Researcher: The target is a heavy-metal-associated domain-containing protein from an uncultured Duncaniella species, and the stretch used may be one domain of it. Target sequence: MTFKVSGMACVHCRNRVADAVSKVCGVESADVDLGKATLTVSGDMDSDAVMEAVRVAGYEIEPVEPA

Which surface does the binder, an antibody Fv, address?

Modeller: One helix face, R14 to K23, then the loop V24 to G26 and strand residues E28 to V32, with T40 to D44 at the edge. The site mixes charges, acidic D19, E28, D31 and D44 with basic R14 and K23, and small or greasy patches such as A18 and V27. Everything here, shapes and rankings alike, is computed rather than measured, so any effect on binding is a prediction, and whether any design really binds is unknown.

Researcher: The starting heavy and light chains are: VH: QVQLVQSGAEVKKPGSSVKVSCKASGGTLSDSLVSWVRQAPGQGLEWMGWITPAFDSENYAQKFQGRVIITADESSNTAYMELNSLKSEDTAVYYCAKKDLNLGDGGRINFNVTLDIWGQGTMVTVSS VL: DIVLTQTPLSLPVSLGDQASISCRSSQSLLLTDGSNALHWYLQKPGQSPKLLIYKGSNRFSGVPDRFSGSGSGTDFTLKISRVEAEDLGVYFCSQGYRNGPLTFGAGTKLELK

Backbone model:
């Protein structure tokens, strides 16, 4: 799953997003790309749960179609 | 080489608490997931919880929820495990162990845990 | 929690024997990248455990090639092609499936006959 994440400016933002995602049931791995403002998550998890966790951490998030 | 050095053996009375330290040398805990695992005499391994110091985030095994507190101090490169309300069945060797997370340079972070490097163990004896 | 069942619990051998240890998981440990979240540790007498095999079949750094891991999903095997004295101890399988809690098998004691 790939998402666009707004409001990430630095490494602290990357770690906050990674932390939020790490708690979503079924997550295996995450890649937070500050340059592209994207989050890619692998595992067996609900996309709405991923987006909610990131929004609770204080960031705007929306789904992106696969590249 | 990364090493984990734990605090020394402790003898405790029932109802008290113990805090075991785990100091990393030759590497940093800031890029790691640190787990605590115990082994009662002659028995198997039991996972207690982990901490990810960079996230300041911890996860506890349900059995220990409410009795265990896992913390980390990045400035001293040390993780801690505190177990409260000790009982005789808490007599065990307590191990810290770590896995490096790929937190630097924007790499992918894997949450499926291995225990790559282990401390030497800390014997905690709980007796009246 | 995911239950890991090891067999046998005790494995008497002579030096030079081949040894085989089984670990069965209560659910599949297969990850989305095709690897398995099943790992093997050796605890030698008086020592802390050490990682031998990770993700089903990968030898950790410094582990001799006489150790091999195989299997997928729920059934896993650790093999030692020729047992040496330094291989004696207790072998544990462990799972780190996704972001869930860790569990361990009960252990298999590899000991001299």
């Amino acid at each position: 799953m790939t998402f666009k994440v707004s409001g990430m400016a630095c490494v602290h933002c990357r770690n906050r997003v990674a932390d939020a995602v790490s708690k979503v049931c079924g997550v295996e791995s995450a890649d937070v790309d500050l340059g592209k403002a994207t989050l890619t998550v692998s595992g067996d998890m609900d996309s709405d749960a991923v987006m909610e966790a990131v929004r609770v951490a204080g960031y705007e998030i929306e789904p992106v179609e696969p590249a | 080489q990364v090493q984990l050095v734990q605090s020394g053996a402790e003898v405790k009375k029932p109802g008290s608490s113990v805090k075991v330290s785990c100091k990393a040398s030759g590497g940093t805990l800031s890029d790691s997931l640190v787990s605590w695992v115990r082994q009662a005499p002659g028995q198997g391994l039991e996972w207690m919880g982990w901490i990810t110091p960079a996230f300041d985030s911890e996860n506890y095994a349900q059995k220990f929820q409410g009795r265990v507190i896992i913390t980390a101090d990045e400035s001293s490169n040390t993780a801690y495990m505190e177990l409260n309300s000790l009982k005789s069945e808490d007599t065990a060797v307590y191990y810290c162990a770590k896995k490096d997370l790929n937190l630097g340079d924007g790499g992918r972070i894997n949450f499926n845990v291995t225990l790559d490097i282990w401390g030497q163990g800390t014997m905690v004896t709980v007796s009246s | 929690d995911i239950v890991l069942t090891q067999t046998p619990l005790s494995l008497p051998v002579s030096l030079g024997d081949q040894a085989s240890i089984s670990c069965r998981s209560s659910q599949s440990l297969l990850l989305t990248d095709g690897s398995n979240a099943l790992h093997w540790y050796l605890q030698k007498p008086g020592q802390s455990p050490k990682l031998l095999i990770y993700k089903g079949s990968n030898r950790f750094s410094g582990v001799p090639d006489r150790f091999s891991g195989s299997g997928s999903g729920t059934d896993f095997t650790l093999k030692i092609s020729r047992v040496e004295a330094e291989d004696l101890g207790v072998y544990f399988c462990s799972q780190g499936y996704r972001n869930g809690p860790l569990t361990f098998g009960a252990g298999t004691k590899l000991e001299l006959k």

Binder residues carry H: or L:, numbered straight along each chain rather than by an antibody scheme; residues without a prefix are the target's. The first variant has two replacements, H:N110→S in CDR-H3 and L:G100→T in CDR-L3. How does it compare with the starting design?

Modeller: It is superior by the score, so it becomes the parent. The contacts don't explain why. H:N110 only grazes target E28 and S29, and the serine does the same; L:100 has no steady target contact either way. Some neighboring contacts even disappear, including the salt bridge from L:R98 to D44. The two replacements came together, so neither can be credited alone.

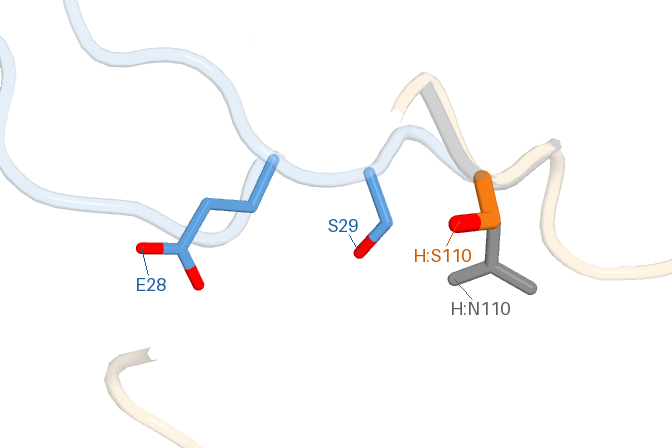
H:N110→S, with the old side chain in gray, the new one in orange and target residues E28 and S29 in blue. The close-ups each come from a single predicted structure, whose polar contacts are dashed; the text goes by what most predictions agree on, which may be fewer bonds.

Researcher: Next, H:F55→Y in CDR-H2, one added hydroxyl. What does it do?

Modeller: It is predicted to destabilize the complex strongly, and the parent stays. H:F55 lies against target N15, A18 and D19; the tyrosine keeps N15 and D19 but loses A18. H:R108 and H:F111 also give up their packing on S29. A likely reason is that the extra polar group suits the nonpolar A18 poorly.

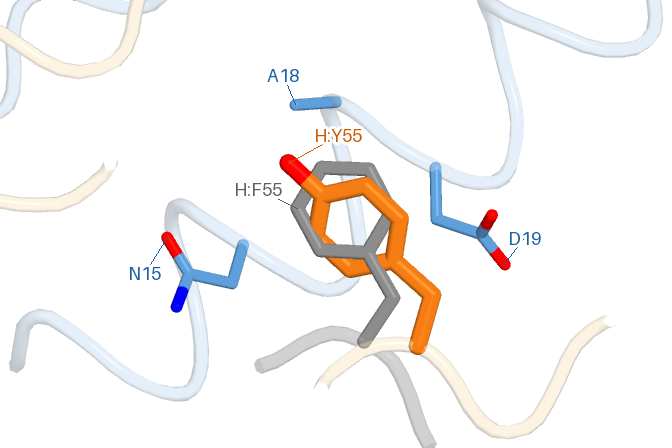
H:F55→Y beside target residues N15, A18 and D19.

Researcher: Two positions along in the same loop, H:S57→H swaps a small polar side chain for a ring. Better or worse than the parent?

Modeller: This one is computed to be unfavorable, so the parent is kept. H:S57 hydrogen-bonds to both D19 and K23 on the target. The histidine holds on to D19 but only packs against K23, and a new hydrogen bond from H:N112 to the backbone of E28 doesn't make up the difference. The larger ring may simply fit less well here than serine.

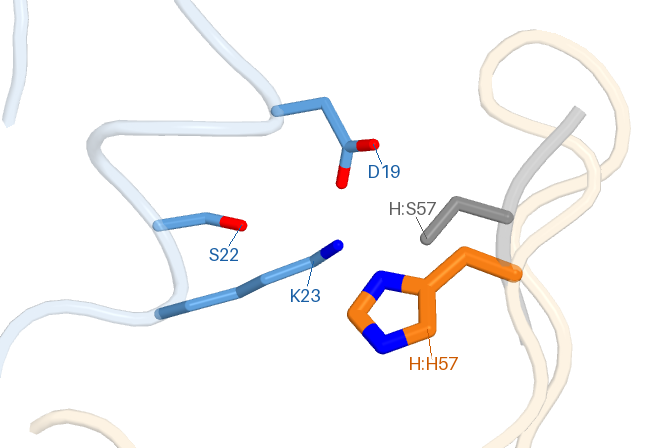
H:S57→H beside target residues D19, S22 and K23.

Researcher: In CDR-H3, H:G106→S adds a small side chain. Does the parent tolerate it?

Modeller: Not well: it is inferior by the score and is not carried forward. The glycine makes slight contact with target R14 and D31, while the serine touches only D31, and lightly. That is a small change, so the contacts explain the result only in part; even a small side chain may be unwelcome at this spot.

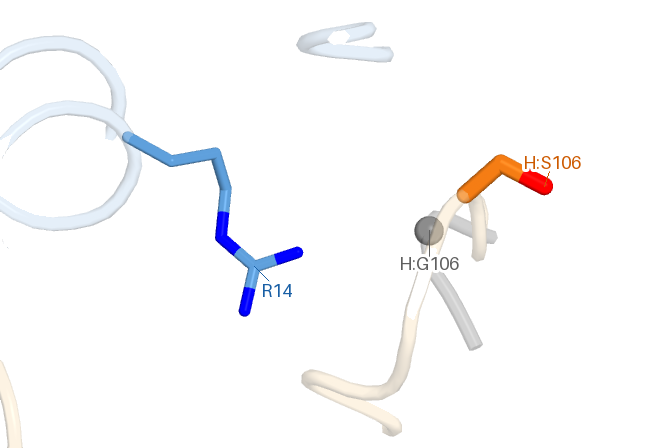
H:G106→S beside target residue R14.

Researcher: Back at H:55, H:F55→N removes the aromatic ring altogether. What follows?

Modeller: A large predicted loss of binding, and the parent stands. The phenylalanine covers N15, A18 and D19 on the target helix, whereas the model cannot place the asparagine reliably, so its contacts can't be read. Asparagine is smaller, polar and not aromatic, which probably leaves A18 poorly covered. Tyrosine's result fits the same preference for a nonpolar ring.

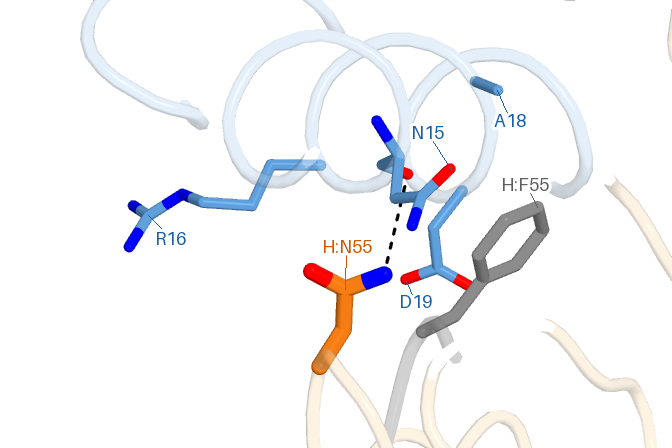
H:F55→N beside target residues N15, R16, A18 and D19.

Researcher: On the light chain, L:Y97→S in CDR-L3 trims a large aromatic residue. How does that variant rank?

Modeller: It is predicted to boost binding, and it becomes the new parent. Neither side chain at L:97 has a steady target contact, so any benefit must be indirect. Next door, L:R98 trades its salt bridge with E28 for one with D19 and gains a hydrogen bond to S22, while H:F111 adds packing on V21. The smaller serine may give the loop room to resettle, though that is only an inference.

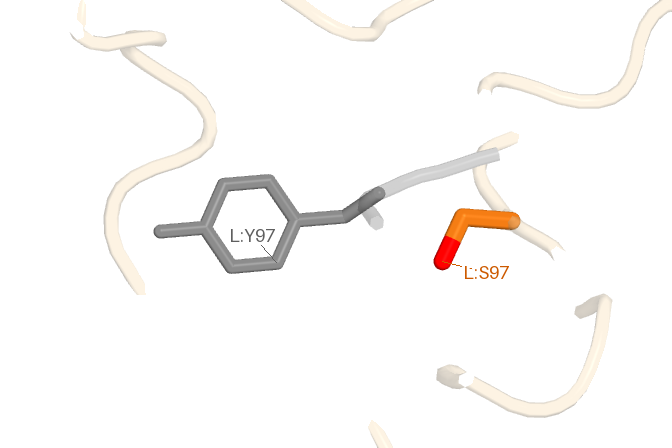
L:Y97→S, with the old binder laid onto the new pose; no target residue is close enough to be drawn.

Researcher: Now a pair on that parent: H:F111→L in CDR-H3 with L:N99→I in CDR-L3. What happens?

Modeller: The pair is predicted to be strongly deleterious, so the parent remains. H:F111 packs across V21, S22, V27, E28, S29 and A30, and its backbone pairs with that of E28. The side chain of L:N99 hydrogen-bonds to the target backbone at S22, V24 and V27. Neither replacement is placed confidently. Isoleucine cannot make those hydrogen bonds, a plausible cost, but the test doesn't separate it from the leucine's effect.

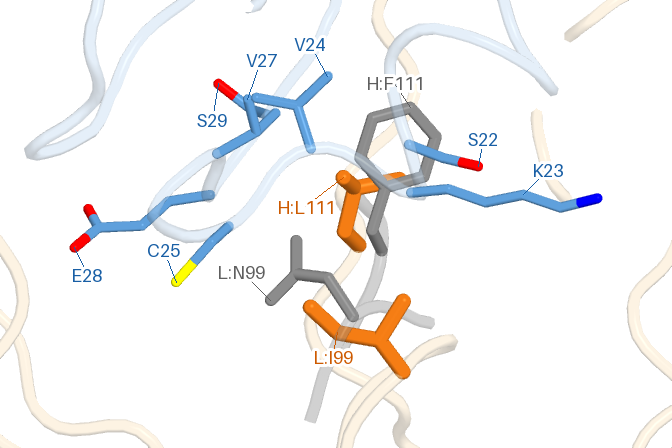
H:F111→L and L:N99→I beside target residues S22, K23, V24, C25, V27, E28 and S29.

Researcher: Another pair: H:F55→H and L:N99→Y. Does a different ring at H:55 work, with a larger side chain at L:99?

Modeller: No, the combination is far inferior by the score and the parent is unchanged. Both new side chains lack a reliable position, so only the old contacts can be described: H:F55 on N15, A18 and D19, and L:N99 on the target backbone and against K23 and V24. Histidine is more polar than phenylalanine and tyrosine much bulkier than asparagine; either could hurt, and the blame can't be divided.

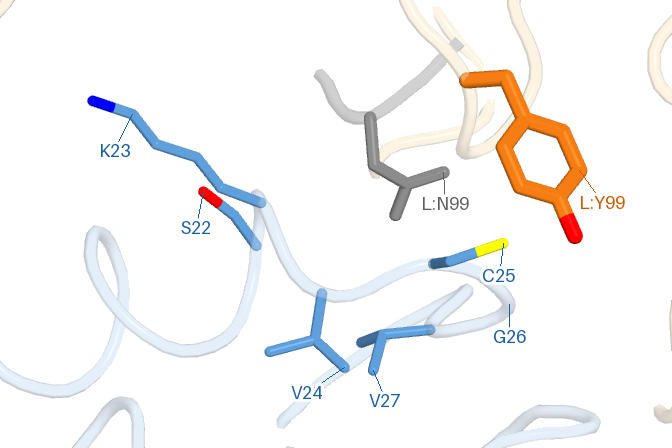
L:N99→Y, laid onto the earlier design's pose, beside target residues S22, K23, V24, C25, G26 and V27.

Researcher: L:R98→Y, tested alone, removes a positive charge near D19. What is its effect?

Modeller: It is predicted to diminish binding, and the parent stays in place. L:R98 forms a salt bridge with D19 and a hydrogen bond to S22; the tyrosine retains only packing on S22. Its neighbors suffer as well: H:S57 loses its bond to D19, and L:N99 loses V24 packing and its bond to the V27 backbone. Those knock-on losses may matter as much as the missing charge.

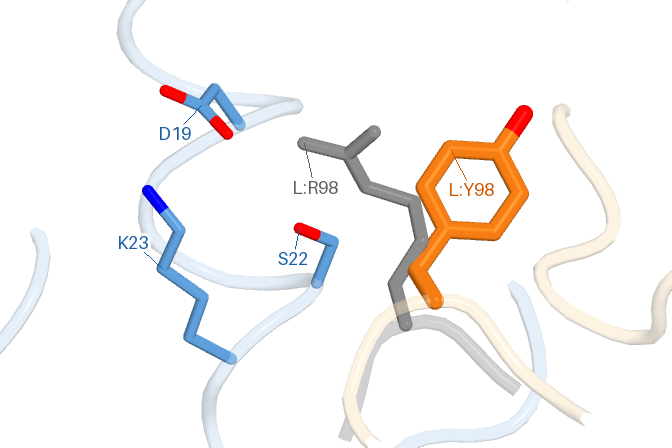
L:R98→Y beside target residues D19, S22 and K23.

Researcher: Then H:S57→R together with L:N99→T. Can arginine exploit D19?

Modeller: It does reach D19, yet the variant is predicted to destabilize the complex severely, and the parent holds. H:R57 forms a salt bridge with D19 but also sits near K23, where like charges should repel. Meanwhile L:T99 merely brushes S22, without the backbone hydrogen bonds that asparagine makes. Both changes could contribute, and their shares are unknown.

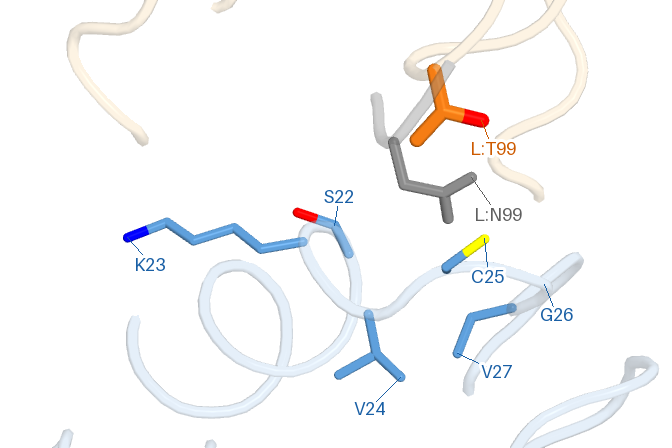
L:N99→T beside target residues S22, K23, V24, C25, G26 and V27.

Researcher: H:A54→R puts a long, charged side chain next to H:F55. What do the predictions say?

Modeller: They call it strongly unfavorable, so the parent is retained. The contacts don't show why: alanine and arginine alike make only marginal contact with N15, and H:G107 even gains a backbone hydrogen bond to R14. The clear difference is size and positive charge, which may be poorly suited to this edge of the site.

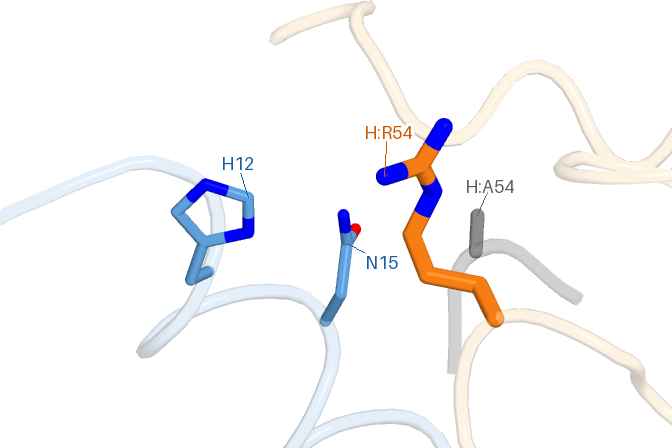
H:A54→R beside target residues H12 and N15.

Researcher: Next come H:L103→K in CDR-H3 and L:R98→L in CDR-L3. How does the variant fare?

Modeller: Much worse than the parent by the score, so it is dropped. H:L103 lightly touches R14 and N15; the lysine has no steady contact, and repulsion from R14 is one possible cost. L:L98 loses the salt bridge with D19 and only skims S22. H:S57 also loses its bonds to D19 and K23. Nothing here isolates one replacement from the other.

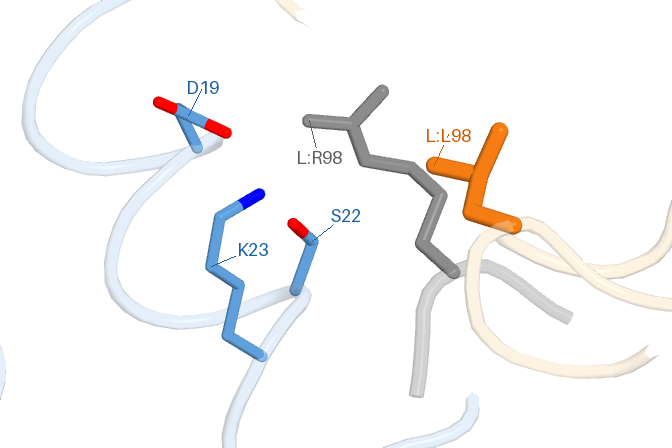
L:R98→L beside target residues D19, S22 and K23.

Researcher: L:98 again, now as L:R98→F, paired with L:D33→E in CDR-L1. Where does this one land?

Modeller: Ahead: the pair is predicted to be beneficial and becomes the parent. L:F98 packs on S22 but gives up the salt bridge with D19 and the hydrogen bond to S22. L:E33 keeps the negative charge of L:D33 and the same slight contact with E28. No new contact accounts for the gain. Unlike the tyrosine and leucine variants, this one shows no losses at H:S57 or L:N99, which may help, but the glutamate's share is unknown.

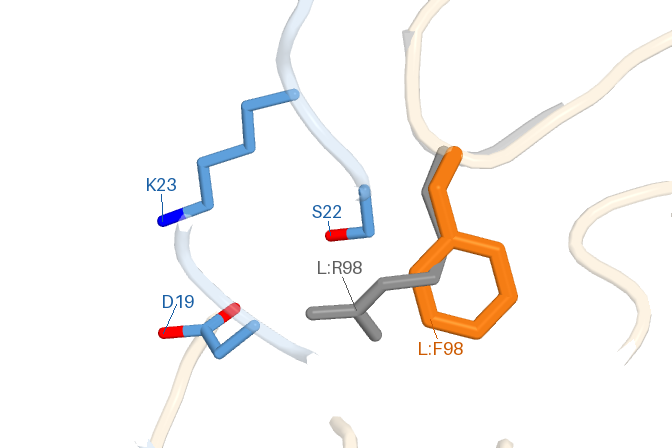
L:R98→F beside target residues D19, S22 and K23.

Researcher: With that as the parent, what do H:D56→G in CDR-H2 and L:L31→T in CDR-L1 do?

Modeller: Together they are predicted to be neutral, and the parent is kept. H:56 has no steady target contact before or after, and L:31 packs on E28 as either leucine or threonine. H:S57 loses its hydrogen bond to K23, with no visible net penalty. Opposing effects could still cancel.

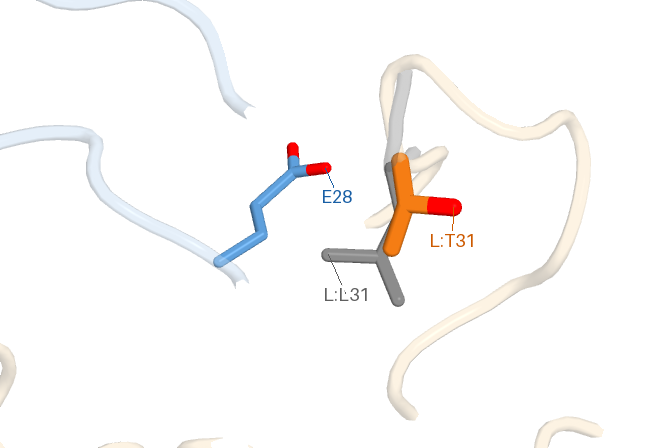
L:L31→T beside target residue E28.

Researcher: And H:F55→N once more, this time with H:R108→W in CDR-H3?

Modeller: Binding is predicted to drop sharply, and the parent is unchanged. H:R108 hydrogen-bonds to S29 and S42 and packs on S29 and D31; neither new side chain is placed with confidence. Since H:F55→N alone is already strongly unfavorable, this variant says little about tryptophan. Losing arginine's positive charge near D31 may add to the damage.

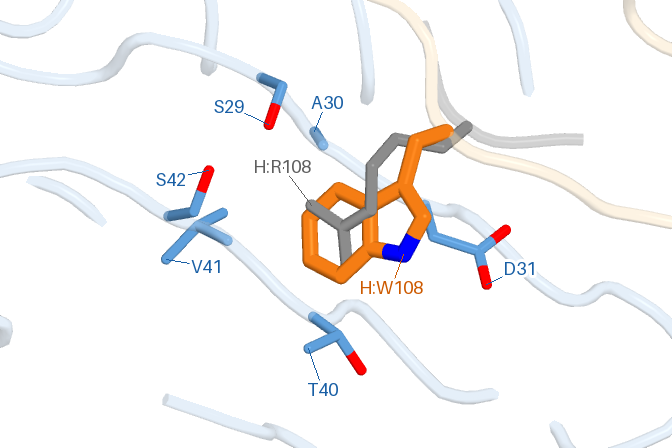
H:R108→W beside target residues S29, A30, D31, T40, V41 and S42.

Researcher: Which design ends up on top, and what does it carry?

Modeller: The one with L:D33→E and L:R98→F, which also holds H:N110→S, L:G100→T and L:Y97→S. It is computed to be far more favorable than the starting design, with a confidently modeled interface. Its sequences are: VH: QVQLVQSGAEVKKPGSSVKVSCKASGGTLSDSLVSWVRQAPGQGLEWMGWITPAFDSENYAQKFQGRVIITADESSNTAYMELNSLKSEDTAVYYCAKKDLNLGDGGRISFNVTLDIWGQGTMVTVSS VL: DIVLTQTPLSLPVSLGDQASISCRSSQSLLLTEGSNALHWYLQKPGQSPKLLIYKGSNRFSGVPDRFSGSGSGTDFTLKISRVEAEDLGVYFCSQGSFNTPLTFGAGTKLELK

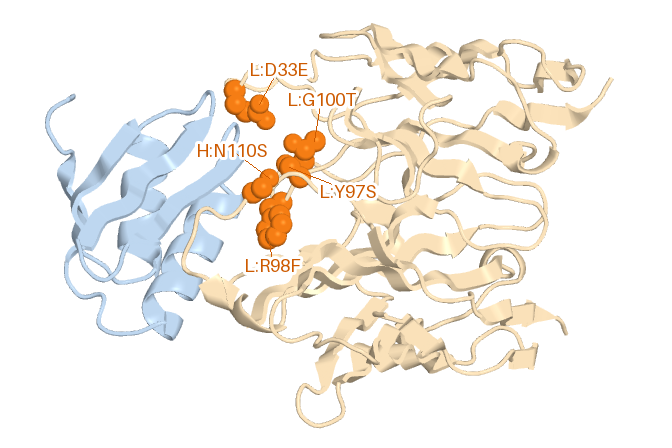
The whole final complex, with the target in pale blue, the binder in pale orange and the side chains that differ from the start as orange spheres.

Researcher: So what does this target want from a binder?

Modeller: The predictions favor a nonpolar aromatic ring at H:55, over N15, A18 and D19: tyrosine and asparagine each fail alone, and histidine fails in a pair. At H:57 they favor a small polar side chain that can bond to D19 and K23; histidine alone is worse, and arginine fails alongside another change. Phenylalanine at H:111, asparagine at L:99 and arginine at H:108 look worth keeping for their many contacts, but their replacements were only tested in pairs. L:98 is subtler: phenylalanine does well beside L:E33, while tyrosine alone does not, so a charge there seems dispensable in the right context. Avoid arginine at H:54 and a side chain at H:G106. Finally, L:97 shows that a residue without target contact can still matter, since trimming it alone is predicted to help.